Mutational analysis of a minibinder against flagellar protein FliT

The target is the flagellar protein FliT from Bacillaceae, possibly a single domain of it. The site is a largely helical surface that mixes hydrophobic side chains with charged and polar ones. The binder is a 64-residue minibinder that meets it with two helices joined by a loop.

Target sequence: MNRLEAFSQTTKKLHELLQQQQNAEDRDEMIASINILIEKRAHLLTQIEPPFTEEEKKTGEELIPVNKEIQEMLSALFDQVKKDVKTVRQQKTTNTKYTNPYKNLSNYDGMFLDHKK

Starting binder sequence: SFEGMSLEERIEEAERQVEEGERFIEAALETNDDDNEQVQQLLVIAEKNLEFFKKELQIVRSIQ

Backbone model:
């Protein structure tokens, strides 16, 4: 029996999930759903050890381009999260600087010392 | 779907995917702020996906 069959099906479900979720409204739920499939695939991975049959080798090779697409979609998701993190951080810094520029100087934890605790 | 590629070219592609997964983790770590839960969750997902790429490389390297 091909030990990679369940692994292949799980990988294809992950690929489908990422394709459906490209415009998801709730990013937290999307990431949680991705993690469920990733955990299942990680568990299945522990069952796959050398030597491999010829069918297993063929199935593994066929998954490589599918996983390339998965990685590309995960990278795009990360880029969106990274952009949102930068936007929030820049807005906080700008607002704090203009509304209370001297308060930031007394908060040295980000510069050198946060007092003598 | 590596038809038309030699075995060595297939191995090199699998190696590139491992390297790309490692670079993804590095980028997440450089952006990682302990305050952002989604970045931390994506890092965990990326690390597990990298282990998959490493297993696939092991499989492809076993082809003789």
């Amino acid at each position: 029996m091909n030990r990679l069959e369940a692994f292949s099906q799980t990988t294809k479900k992950l690929h489908e999930l990422l394709q459906q979720q490209q415009n998801a409204e709730d990013r937290d739920e999307m990431i949680a759903s991705i993690n469920i499939l990733i955990e299942k695939r990680a568990h299945l991975l522990t069952q796959i050890e050398p030597p491999f049959t010829e069918e297993e080798k063929k199935t593994g090779e066929e998954l490589i381009p599918v996983n390339k697409e998965i990685q590309e979609m995960l990278s795009a998701l990360f880029d969106q999260v990274k952009k949102d993190v930068k936007t929030v951080r820049q807005q906080k810094t700008t607002n704090t600087k203009y509304t209370n520029p001297y308060k930031n100087l007394s908060n040295y934890d980000g510069m050198f010392l946060d007092h003598k605790k | 779907s590596f038809e038309g590629m030699s075995l060595e070219e297939r191995i090199e592609e699998a190696e590139r995917q491992v390297e790309e997964g490692e670079r993804f983790i590095e980028a997440a770590l450089e952006t990682n702020d302990d305050d952002n839960e989604q970045v931390q969750q994506l890092l965990v997902i990326a690390e597990k996906n990298l282990e998959f790429f490493k297993k696939e490389l092991q499989i492809v390297r076993s082809i003789q």

All structures and binding effects here come from computation and would have to be checked by experiment. Each variant is made from and compared with the parent, the best design so far, and replaces it only if predicted binding improves. Mutations are always in the binder, and target residues are labelled as target or FliT.

1. Gln38Glu, in helix 2, leaves predicted binding essentially unchanged. The glutamine hydrogen-bonds to target Arg27 and Asp28. Glutamate forms a salt bridge with the arginine but brings its negative charge close to the aspartate, so attraction and repulsion may roughly cancel.

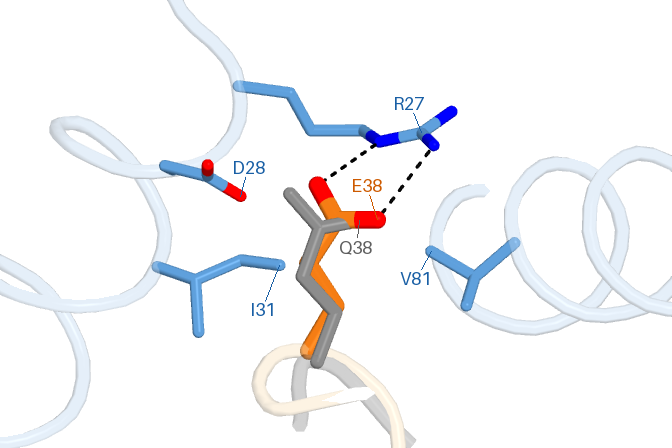
Gln38Glu, with the old side chain in gray, the new one in orange, and target Arg27, Asp28, Ile31 and Val81 in blue. Dashes in these pictures mark polar contacts in a single prediction; only those that persist from model to model count as bonds in the text.

2. Gln17Tyr in helix 1 and Ile59Gln in helix 2 together reduce predicted binding. Tyr17 gives up a hydrogen bond to the backbone of target Ile64 and contacts target Lys68 and Gln71 instead. Gln59 stays against target Phe52 but loses target Lys57. A polar amide may suit that aromatic neighbour less well than isoleucine, though either mutation could be responsible.

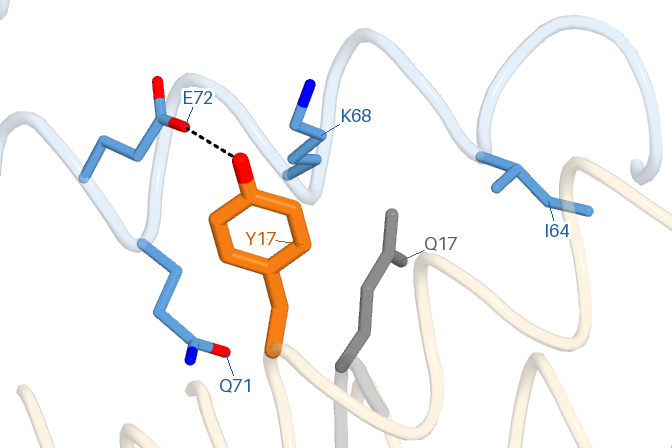
Gln17Tyr beside target Ile64, Lys68, Gln71 and Glu72.

3. With Asn36Ile in the connecting loop and Gln38Trp, the modelled interaction gets much weaker. Ile36 only grazes target Val85, where asparagine rested. Trp38 lies against target Arg27, Asp28 and Ile31 but no longer hydrogen-bonds to the arginine. The binder shifts, and its Arg10 loses a salt bridge to target Glu61. The bulky indole may force this movement, but its effect is not isolated.

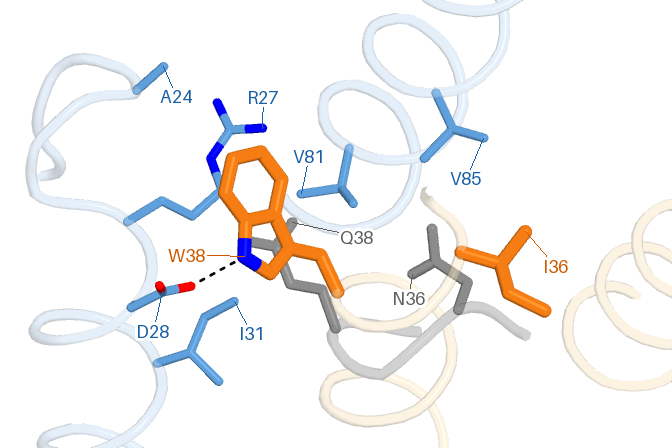
Gln38Trp and Asn36Ile with target Arg27, Asp28, Ile31, Val81 and Val85.

4. Pairing Gln17Tyr with Leu42Trp in helix 2 is predicted to diminish binding. Leu42 sits against target Leu77, Phe78 and Val81. Tryptophan loses the valine and reaches target Met30, Ile31, Ile34 and Leu74. Tyr17 again drops the hydrogen bond to target Ile64, and the salt bridge from binder Arg10 disappears. Tyrosine, shared with variant 2, is one suspect, and crowding by tryptophan is another.

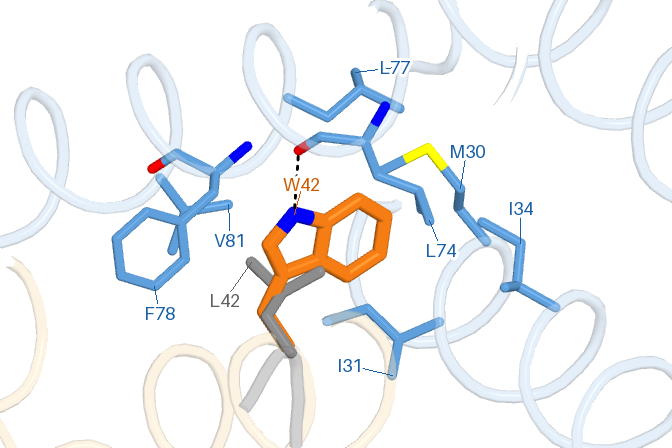
Leu42Trp among target Met30, Ile31, Ile34, Leu74, Leu77, Phe78 and Val81.

5. Thr31Val in helix 1 and Phe53Asp in helix 2 improve predicted binding. Valine keeps threonine's contacts with target Phe78 and Lys82, adds target Val85 and makes a backbone hydrogen bond to target Arg89. Asp53 replaces aromatic packing against target Asn67 and Gln71 with a hydrogen bond to the asparagine. Each plausibly matches its surroundings better, one nonpolar and the other polar, but the credit cannot be divided. Both are carried forward.

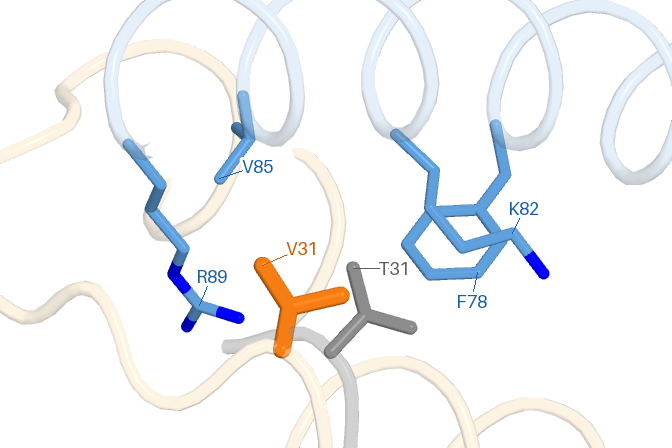
Thr31Val near target Phe78, Lys82, Val85 and Arg89.

6. Lys55Gln and Glu56Phe, neighbours in helix 2, sharply reduce predicted binding. Lys55 hydrogen-bonds to the backbone of target Ile48, pairs with target Glu49 and lies along target Leu45; glutamine keeps only the last contact. Phe56 trades target Gly60 for target Phe7, Leu63 and Ile64. The loss of lysine's polar contacts, the bulk of the new ring, or both may account for the drop.

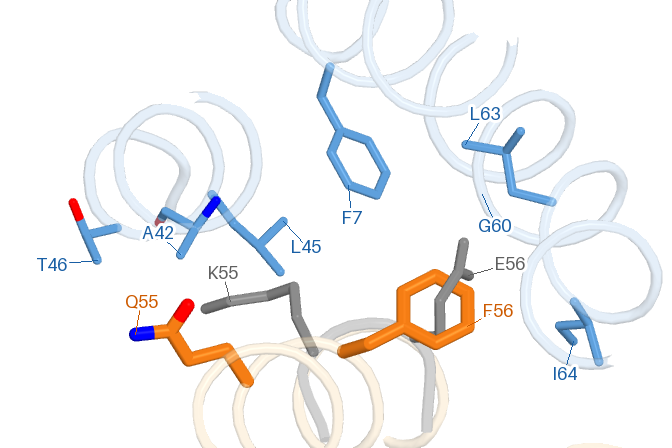
Glu56Phe and Lys55Gln with target Phe7, Leu45, Gly60, Leu63 and Ile64.

7. Combining Gln17Arg with Gln38Glu weakens the modelled interaction. Arg17 retains contact with target Lys68 and Gln71 but loses the hydrogen bonds to target Ile64 and Asn67. Glu38 again faces the opposite charges of target Arg27 and Asp28. Since that mutation was neutral in variant 1, arginine is the likelier cause.

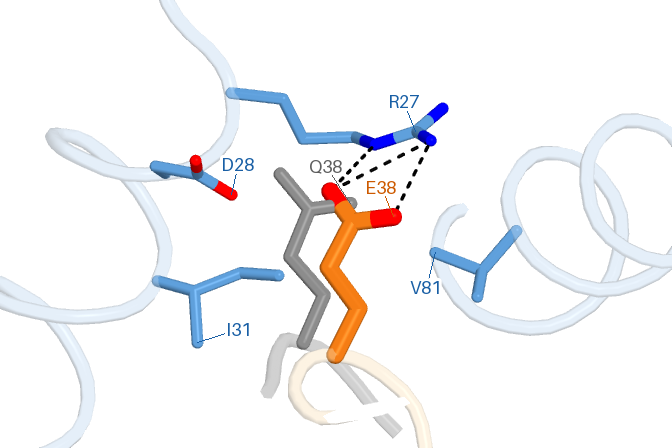
Gln38Glu facing target Arg27, Asp28, Ile31 and Val81.

8. Gln17Arg alone also reduces predicted binding, supporting that reading. Glutamine's hydrogen bonds to target Ile64, Asn67 and Gln71 are gone, leaving only packing against target Lys68. A long cationic side chain beside a lysine probably offers little in return for them.

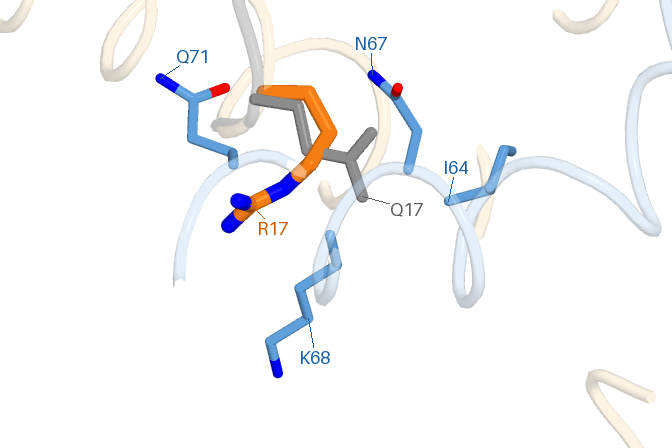
Gln17Arg alongside target Ile64, Asn67, Lys68 and Gln71.

9. After Phe24Ile in helix 1, predicted binding is about the same. Phenylalanine touches target Leu74 and Phe78, while isoleucine touches target Ser75 and Phe78. A smaller hydrophobic side chain seems adequate here, but the parent keeps Phe24.

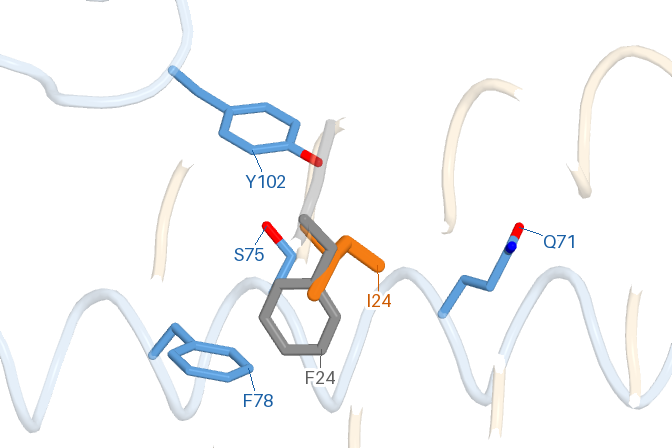
Phe24Ile, with the old binder superposed on the new pose, near target Gln71, Ser75, Phe78 and Tyr102.

10. Ala28Ile, one turn further along helix 1, strengthens the modelled interaction. Both residues contact target Phe78, but the larger isoleucine probably covers more of the ring. Nearby, binder Phe24 gains contacts with target Gln71 and Ser75, although binder Gln17 and Glu20 lose hydrogen bonds to that glutamine. This variant becomes the parent.

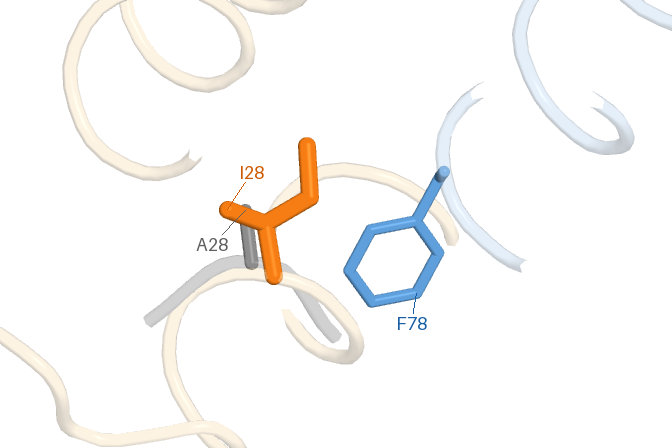
Ala28Ile next to target Phe78.

11. Phe2Gln in the N-terminal loop and Gln41Ser in helix 2 make no appreciable difference to predicted binding. Gln2 lets go of target Glu61, Ile64 and Pro65, and the short Ser41 scarcely reaches target Ile31, which glutamine contacted. These interactions appear to contribute little.

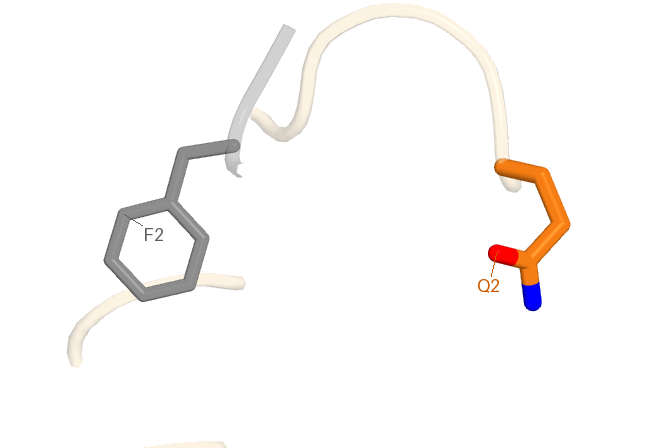
Phe2Gln, with the old binder superposed on the new pose and no target residue near enough to draw.

12. With Asp53Asn, predicted binding holds steady. The hydrogen bond to target Asn67 fades to a marginal contact, suggesting that neither this bond nor the negative charge is essential.

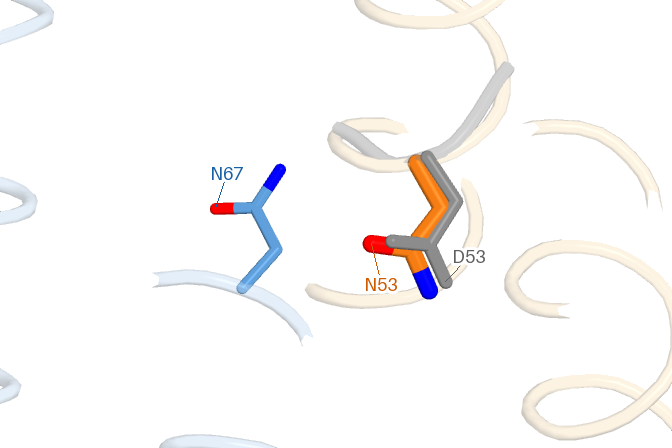
Asp53Asn beside target Asn67.

13. Asp53Gln likewise leaves the modelled interaction about as strong. The longer amide hydrogen-bonds to target Gln71 in place of target Asn67. This polar patch seems to accept several polar partners, and Asp53 stays in the parent.

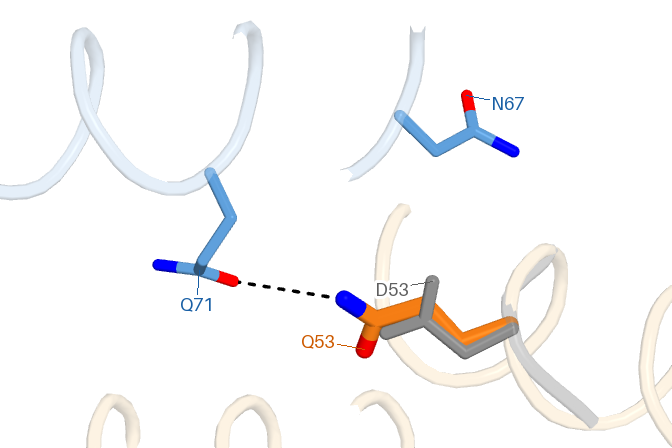
Asp53Gln with target Asn67 and Gln71.

14. Asn32Val, in the connecting loop, has little effect on predicted binding. Asparagine only brushes target Arg89, and valine finds no lasting partner. Binder Val31 loses target Val85 and Arg89, but binder Asn36 and Asp33 pick them up, which may compensate.

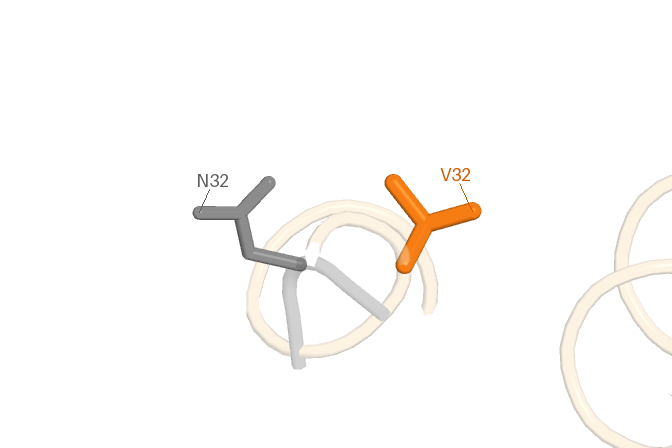
Asn32Val, with no target residue within drawing distance.

15. Ala27Leu plus Ile28Tyr, both in helix 1, is predicted to diminish binding greatly. Both parent residues lie against target Phe78. Tyr28 still does, but Leu27 has no stable contact with FliT, and binder Val31 also loses the ring. The larger pair probably disrupts a close fit, though neither mutation is tested alone.

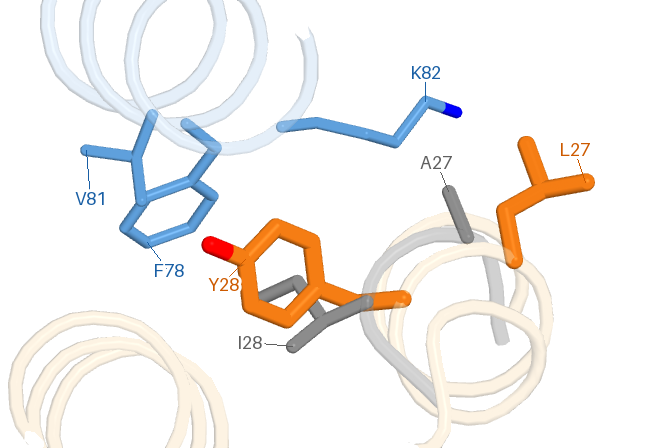
Ile28Tyr and Ala27Leu near target Phe78, Val81 and Lys82.

16. Arg10Leu in helix 1 with Glu56Ile leaves predicted binding effectively unchanged. Leu10 gives up the salt bridge to target Glu61 but touches that residue and target Ile64. Ile56 keeps target Gly60 and adds target Phe7, Leu63 and Ile64, while binder Lys55 gains a salt bridge to target Glu49. The gains may balance the lost ion pair. Hydrophobicity at position 56 is therefore unlikely by itself to explain variant 6.

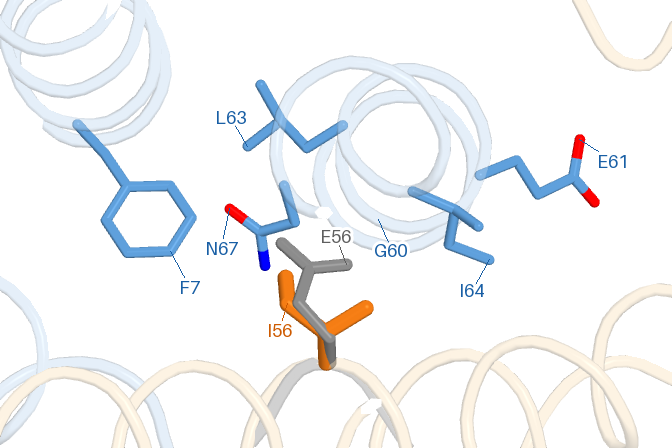
Glu56Ile among target Phe7, Gly60, Glu61, Leu63, Ile64 and Asn67.

17. Phe2Met is predicted neither to boost nor to diminish binding noticeably. Methionine keeps target Ile64 and Pro65 but loses target Glu61. As in variant 11, this end of the binder looks permissive.

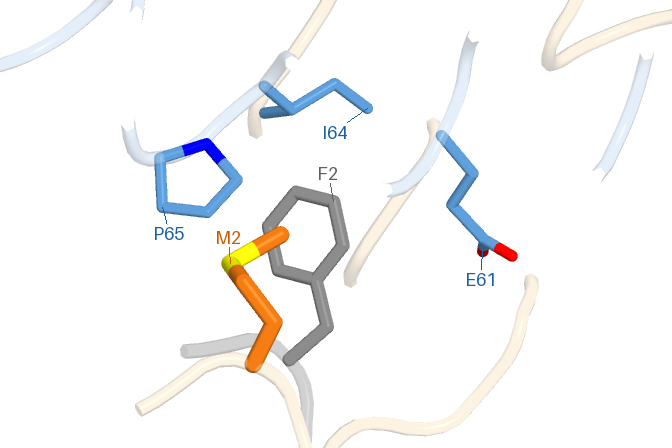
Phe2Met beside target Glu61, Ile64 and Pro65.

18. With Gln17Asp, predicted binding stays level with the parent. Aspartate exchanges the hydrogen bond to the backbone of target Ile64 for a salt bridge with target Lys68, which binder Glu13 now pairs with too. Complementary charge may repay the lost bond, as arginine could not in the earlier parent. Gln17 is retained.

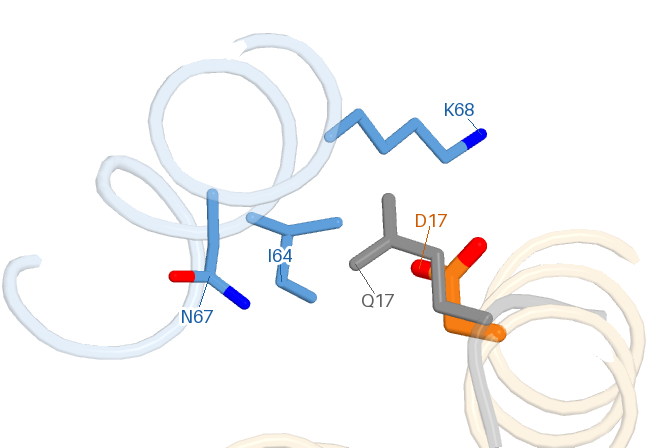
Gln17Asp near target Ile64, Asn67 and Lys68.

The best design overall is variant 10, carrying Ala28Ile, Thr31Val and Phe53Asp. Its predicted binding is greatly improved over the start, and its interface is modelled with confidence.

Final binder sequence: SFEGMSLEERIEEAERQVEEGERFIEAILEVNDDDNEQVQQLLVIAEKNLEFDKKELQIVRSIQ

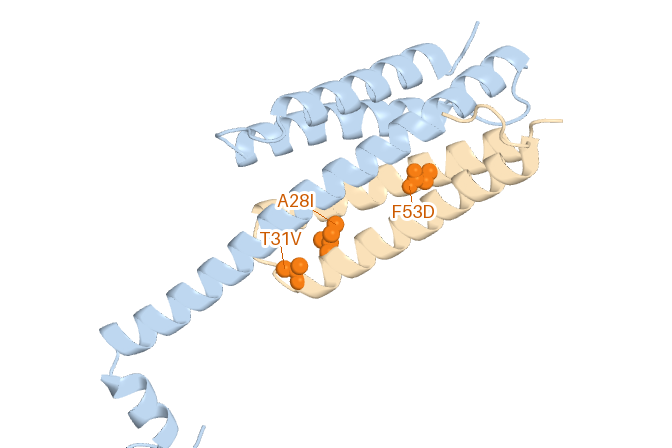
The final complex, with FliT in pale blue, the binder in pale orange and the side chains that differ from the start as orange spheres.

The predictions favor a snug hydrophobic surface around target Phe78, built from binder Phe24, Ala27, Ile28, Val31 and Leu42. Ile28 has the clearest support, Val31 arrives only together with Asp53, and position 24 also accepts isoleucine. Larger residues are best avoided here: Leu27 with Tyr28 fares very poorly, and Trp42 appears in a variant with reduced predicted binding. Along helix 2, binder Ile45, Phe52 and Ile59 supply further packing and Lys48 pairs with target Glu39, though none is tested alone.

At the polar contacts, the models favor glutamine or aspartate at binder position 17, near target Lys68, over arginine and probably tyrosine. Position 38 takes glutamine or glutamate, and position 53 takes aspartate, asparagine or glutamine. Paired mutations suggest, less firmly, keeping binder Lys55 and Ile59 and avoiding large aromatics at positions 38 and 56. Binder positions 2, 32 and 41 tolerate the substitutions tried and appear to leave the most room for change.